# A minibinder against an MmcQ/YjbR family protein

The starting design is a helical, 65-residue minibinder that rests its second helix against the strands and loops of its target, an MmcQ/YjbR family DNA-binding protein from Intrasporangiaceae.

Target sequence: MELGTIRYHALAKEGAWVDAPWEDQEVAKVADKVFCFLSDTWIGVKCAPSREEADEWLHRFPDDATPMPYLRQHGWNSLRLHGGIPDDQLEEAVDESYRLVVDGLPVARRPHGWSAVTGEATGQEAQ

Starting binder: DEDLDEEEFAEELRRMSLKKVLKVIRMLVLAGAASSRAGRRMIRLALRRGVVLYRRERRRRHRRQ

Co-folded model of the target and the binder:
Amino acid sequence: MELGTIRYHALAKEGAWVDAPWEDQEVAKVADKVFCFLSDTWIGVKCAPSREEADEWLHRFPDDATPMPYLRQHGWNSLRLHGGIPDDQLEEAVDESYRLVVDGLPVARRPHGWSAVTGEATGQEAQ
Amino acid sequence: DEDLDEEEFAEELRRMSLKKVLKVIRMLVLAGAASSRAGRRMIRLALRRGVVLYRRERRRRHRRQ
Repeated sequence: MELGTIRYHALAKEGAWVDAPWEDQEVAKVADKVFCFLSDTWIGVKCAPSREEADEWLHRFPDDATPMPYLRQHGWNSLRLHGGIPDDQLEEAVDESYRLVVDGLPVARRPHGWSAVTGEATGQEAQ
Repeated sequence: DEDLDEEEFAEELRRMSLKKVLKVIRMLVLAGAASSRAGRRMIRLALRRGVVLYRRERRRRHRRQ
């Protein structure tokens, strides 16, 4: 999968925006938190709430998934873009990361119309 | 029991430049690590190391001026 395609997918999420908090590293954020690290050859995503669940990716895709440095205990992995992970699973990993990060935000900072059940937001107030 | 990696992280911090330490702190914060006890411990360790390196760098600049 190309970086531009997965980047577009991440930015289609409600409230998503792109930042470059340090040199040569783009990230997709919601509110003030990262949900996707972006690079030409990999993405960094929160795969699960815990290390144990996130480590299932390492077993399933041992050549293409590795723990993110310093973030493994928080369920973050690096996933290779041009490897053996199917495109739809890379997109699902971004979706899950967005959901997990939003679920950890204070209610006031979550996208409008957020549903933890569906992992989607409407972008409109419920009035 | 979640701090098996704490000693390894502290050892890695000792080998880092100030620039790297600041990057790691920013990464931990942006990724939401501060919401857990383990993440807060890592941030604290990195902050302590950063202060040491910052004071060392500041003294070196003063000597050159």

The binder's Met27, Leu30 and Ala31 cover a hydrophobic patch that includes the target's Trp22, Tyr70, Leu71 and Trp76. Alongside it, the backbones of binder Val29 and Leu30 hydrogen-bond to target Lys33 and Val34, respectively. All structures and outcomes here are computed, with each effect coming from a comparison of predicted interfaces rather than from an experiment.

Each step mutates the working design, the best binder found up to that point.

## Helix 2 and its neighbours

What happens when the binder's Lys23 and Leu28 both go to Tyr, and Ala31 to Lys?

Predicted affinity is far lower. Ala31 sits against the target's Leu71 and Trp76, where a long, charged side chain plausibly fits poorly. The variant has no reliable pose, however, and the two tyrosines may also contribute.

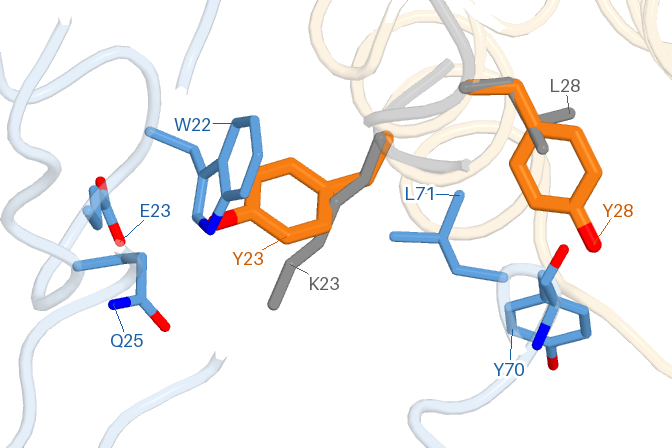
Lys23 to Tyr and Leu28 to Tyr, laid onto the earlier pose near target Trp22, Tyr70 and Leu71, with old side chains gray, new ones orange and target residues blue. Here and below, any dashes link polar atoms that lie close in one sampled model; the discussion ignores those that don't recur across predictions.

How does Leu30 to Tyr fare alone?

The binder is predicted to bind more weakly. Leucine nestles against the target's Pro21, Trp22 and Val34, while tyrosine leaves the pose uncertain. A rigid ring may be awkward so close to the backbone hydrogen bond.

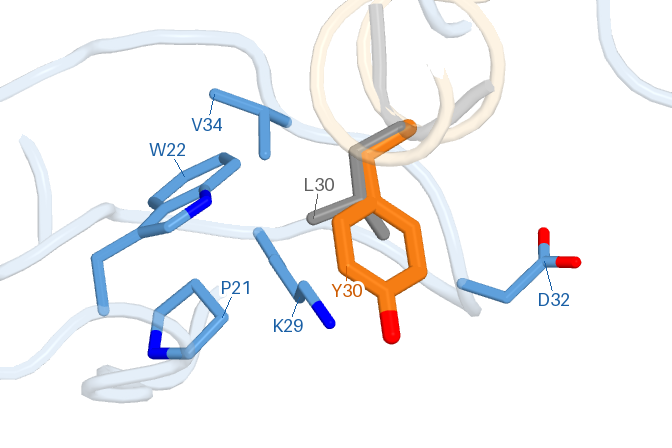
Leu30 to Tyr near target Pro21, Trp22 and Val34.

What about Lys23 to Arg, Met27 to Ser and Gly32 to Asn?

Together they are predicted to be severely damaging. Met27 spans the target's Trp22, Phe37, Tyr70 and Leu71, which a short, polar serine could hardly do. That is the likeliest cause, though no dependable pose emerges to support it.

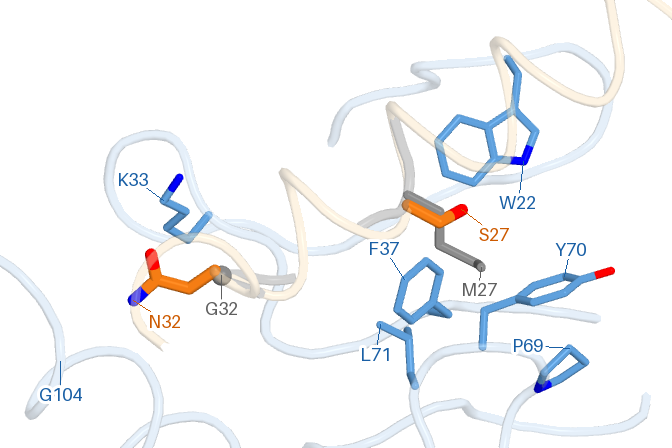
Met27 to Ser and Gly32 to Asn, overlaid on the earlier pose near target Trp22, Lys33, Phe37 and Tyr70.

What follows from Phe9 to Asn, Met16 to Asp, Val24 to Asn and Leu30 to Lys?

Much weaker binding is predicted, with no clear placement on the target. Binder Phe9, Met16 and Val24 all lean on the target's Tyr70. Making these and Leu30 polar or charged probably strips away too much hydrophobic surface.

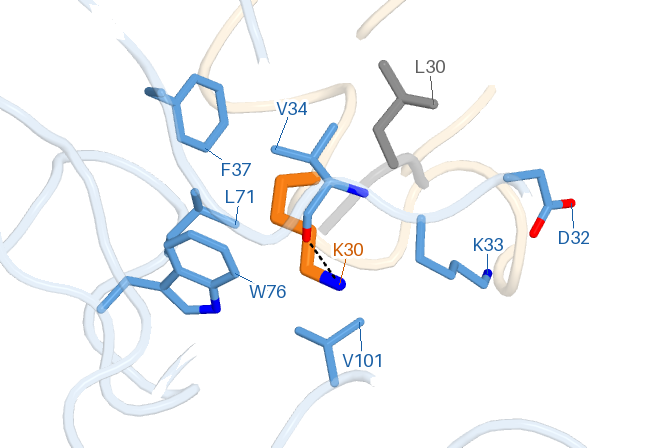
Leu30 to Lys near target Asp32, Val34 and Phe37.

## The flanking contacts and the central patch

How does the binder respond to Asp5 to Leu, Met16 to Lys and Ala33 to Pro?

Its predicted affinity is lower, and its pose is unresolved. Leucine cannot keep Asp5's salt bridge to the target's Arg51, lysine brings charge toward target Tyr70, and proline constrains the loop beside target His74. Their separate effects are unknown.

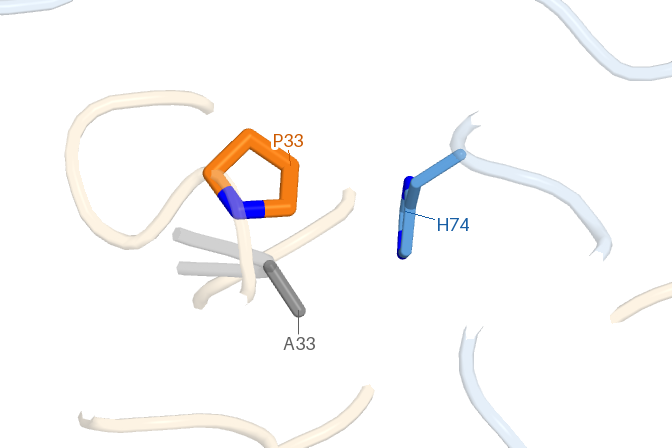
Ala33 to Pro beside target His74.

What comes of Lys19 to Asn, Arg26 to Tyr, Met27 to Ile and Ala31 to Trp?

The variant is predicted to bind far more weakly and cannot be placed with confidence. Binder Arg26 hydrogen-bonds to the backbone of target Pro21, a reach tyrosine may not match. Tryptophan could also crowd the space Ala31 occupies against the target's Leu71 and Trp76.

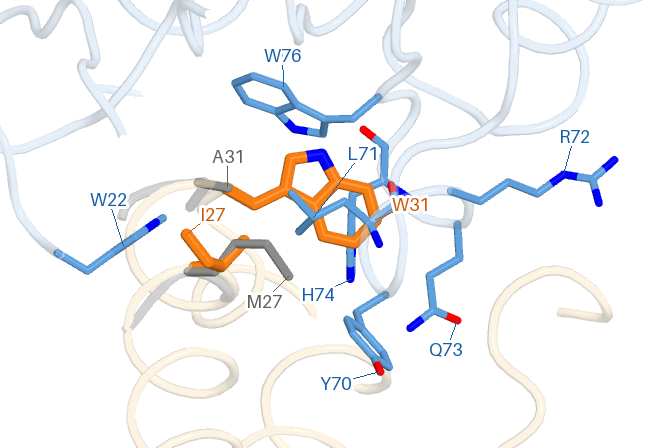
Met27 to Ile and Ala31 to Trp, laid onto the earlier pose near target Trp22, Leu71 and Trp76.

And Asp5 to Arg, Glu12 to Lys, Lys20 to Thr and Ala31 to Asp?

Predicted affinity falls sharply. Binder Glu12 and Lys20 only graze the target's Tyr70, so suspicion falls on the other mutations. Arginine could repel target Arg51, and aspartate would bring charge to the hydrophobic patch. No trustworthy pose is available to check either idea.

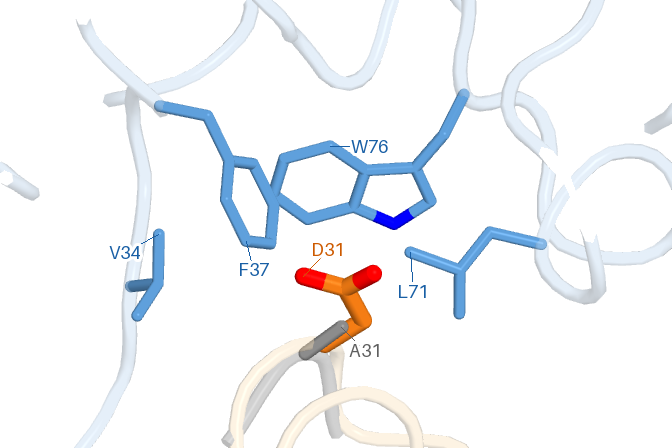
Ala31 to Asp, overlaid on the earlier pose near target Leu71 and Trp76.

What do Lys20 to Trp, Lys23 to Ile, Ala31 to Leu and Ala33 to Glu do?

This combination is predicted to be highly damaging and leaves the pose in doubt. Leucine suits the chemistry of the target's Leu71 and Trp76 but may need more room than alanine. With three other mutations present, that remains an inference.

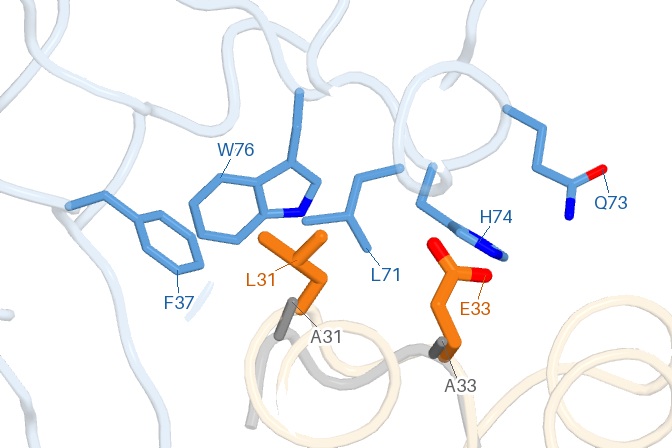
Ala31 to Leu and Ala33 to Glu, laid onto the earlier pose near target Leu71, His74 and Trp76.

What is the effect of Ala33 to Tyr by itself?

Binding is predicted to be much weaker. Alanine tucks against the target's His74, whereas the tyrosine variant finds no convincing pose. This binder loop seems to lack room for a large ring.

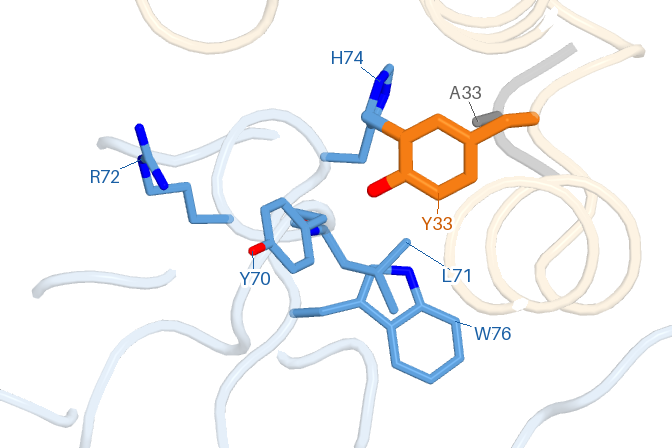
Ala33 to Tyr near target Leu71, His74 and Trp76.

## Around the target's Trp22

How does Lys23 to Ile fare alone?

The binder is predicted to bind more tightly, and this becomes the working design. Both side chains touch the target's Trp22, but compact, uncharged isoleucine probably suits its indole ring better. The same mutation appeared in the previous four-mutation set, which shows how companions can hide a gain.

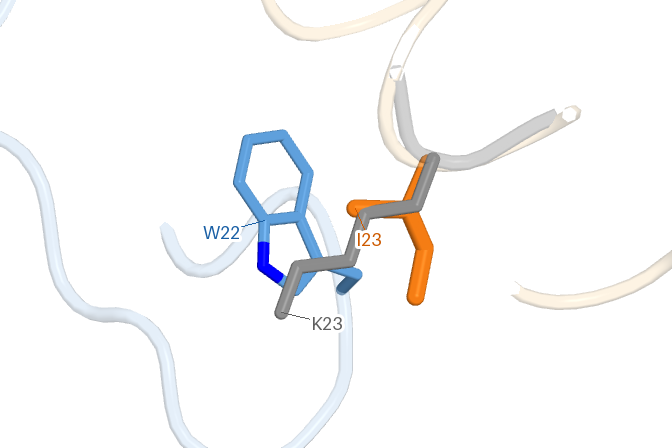
Lys23 to Ile beside target Trp22.

What if Ile23 then goes to Met?

Predicted affinity is lower, so isoleucine stays. Methionine still reaches the target's Trp22, and the contacts alone do not explain the difference. Like lysine, it is flexible, which may make it costlier to hold in place.

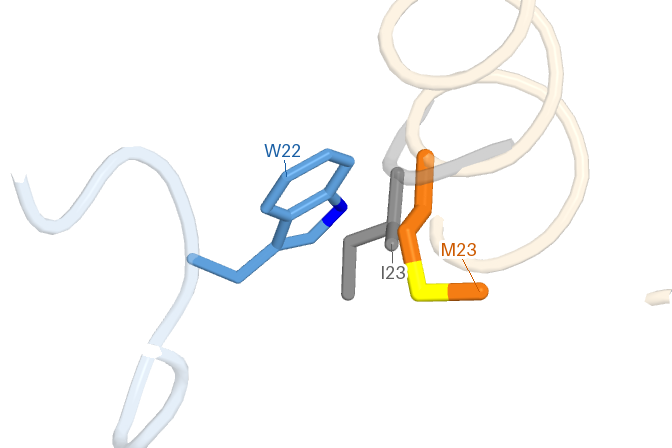
Ile23 to Met beside target Trp22.

What results from Val24 to Trp, Arg26 to Gln and Ser36 to Tyr?

They are predicted to be very damaging, and the pose becomes unreliable. Glutamine may fall short of Arg26's hold on the target's Pro21 and Trp22. The new rings could also crowd target Tyr70, which Val24 rests on, and His74, which Ser36 brushes.

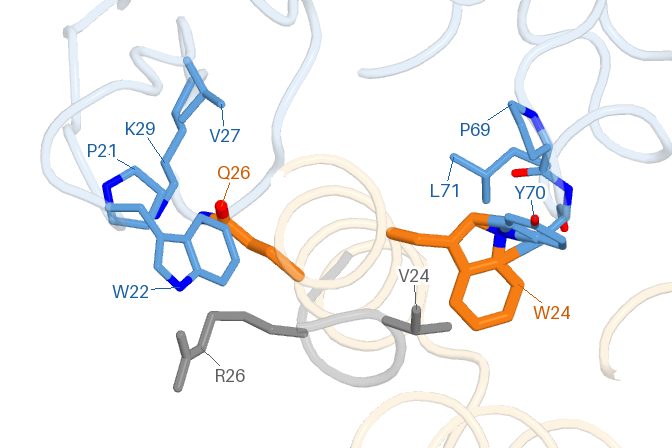
Arg26 to Gln and Val24 to Trp near target Pro21, Trp22 and Tyr70.

## Around the target's Gln73 and His74

What about Asp5 to Leu, Val24 to Ile and Ala38 to Tyr?

The set is predicted to be advantageous, and all three mutations join the working design. Before this step, binder Asp5 no longer shows its salt bridge and only skims the target's Gln73, while Ala38 has no steady contact. Leu5 and Tyr38 now both pack against Gln73, and Ile24 keeps the contact with target Tyr70. Binder Lys19 also gains a salt bridge to target Glu23. The broader interface may explain the gain, but no single mutation can be credited.

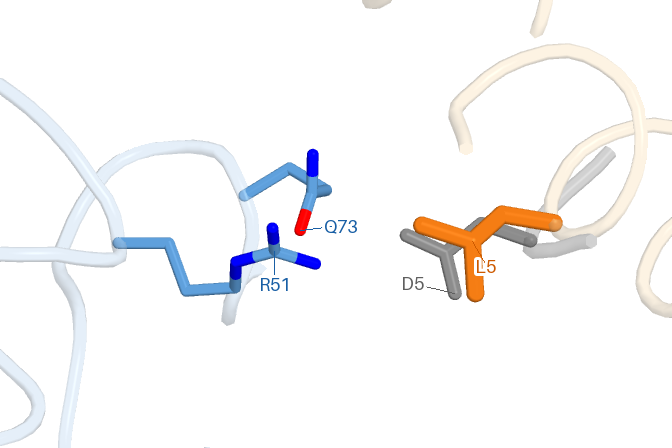
Asp5 to Leu near target Arg51 and Gln73.

How do Leu28 to Asp, Ala31 to Ile, Ala33 to Tyr and Ser36 to Ala perform?

Far weaker binding is predicted, without a settled pose. Binder Leu28 rests on the target's Tyr70 at this stage, so aspartate replaces a hydrophobic contact with a charge. Position 31 grows bulkier, and Tyr33 has already proved unfavorable alone in the starting design.

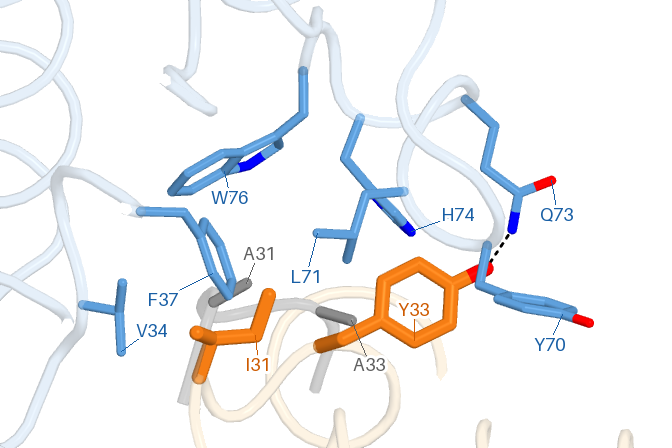
Ala31 to Ile and Ala33 to Tyr near target Leu71, His74 and Trp76.

What happens with Leu5 to Arg, Leu30 to Ala and Ser36 to Glu?

Predicted affinity is much lower. Binder Ala30 keeps the backbone hydrogen bond and touches the target's Trp22, but gives up leucine's packing on target Pro21 and Val34. Binder Arg26 loses its hold on Pro21, and Leu28 leaves target Tyr70. Binder Arg5 still meets target Gln73 but sits near the like charge of target Arg51. A new hydrogen bond from binder Glu36 to target His74 apparently cannot compensate.

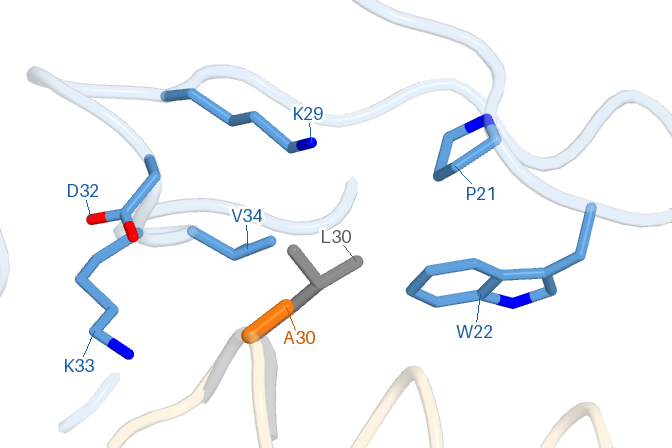
Leu30 to Ala near target Pro21, Trp22 and Val34.

What comes of Asp1 to Asn, Ala33 to Thr, Gly50 to Ala and Val51 to Pro?

The variant is predicted to bind more tightly, and all four mutations are kept. Only position 33 steadily touches the target, with threonine meeting His74 as alanine does. Binder Leu28 and Met42 actually lose their packing on target Tyr70, so the contacts do not account for the improvement.

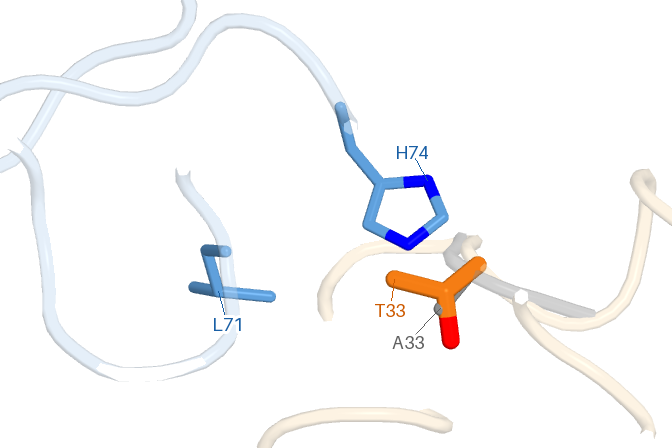
Ala33 to Thr near target Leu71 and His74.

## The whole interface

That variant is the best overall, with a confidently modelled interface and far higher predicted affinity than the starting design.

Final binder: NEDLLEEEFAEELRRMSLKKVLIIIRMLVLAGTASSRYGRRMIRLALRRAPVLYRRERRRRHRRQ

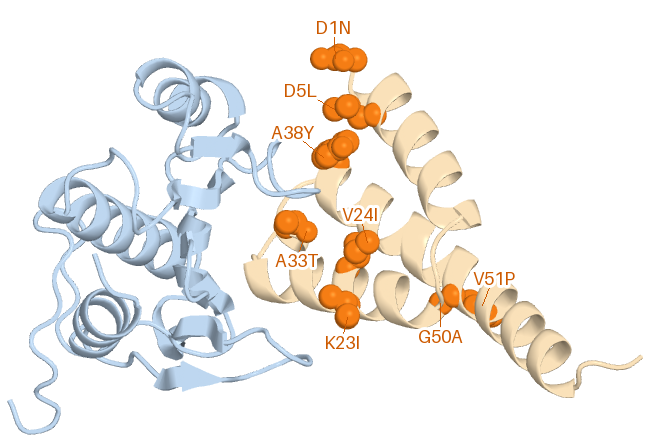
The final complex, with the target pale blue, the binder pale orange and side chains that differ from the start as orange spheres.

What does this target want from a binder?

The predictions favor a closely fitted hydrophobic face on helix 2: Met27 across the central patch, Leu30 against target Pro21 and Val34, and a small Ala31 against target Leu71 and Trp76. Beside target Trp22, isoleucine at position 23 is preferred to lysine or methionine. Binder Phe9, Met16 and Ile24 supply nonpolar cover for target Tyr70.

Around this core, the favored design keeps the backbone hydrogen bonds of Val29 and Leu30, Arg26's bond to target Pro21, and Lys19's salt bridge to target Glu23. Leu5 and Tyr38 flank target Gln73, and a small residue, alanine or threonine, suits position 33 beside target His74.

The clearest thing to avoid is tyrosine at binder position 30 or 33. Less certainly, because the evidence comes from combined mutations, the predictions disfavor bulk or charge at 31, polar replacements in the hydrophobic face, the loss of Arg26, and positive charge at 5.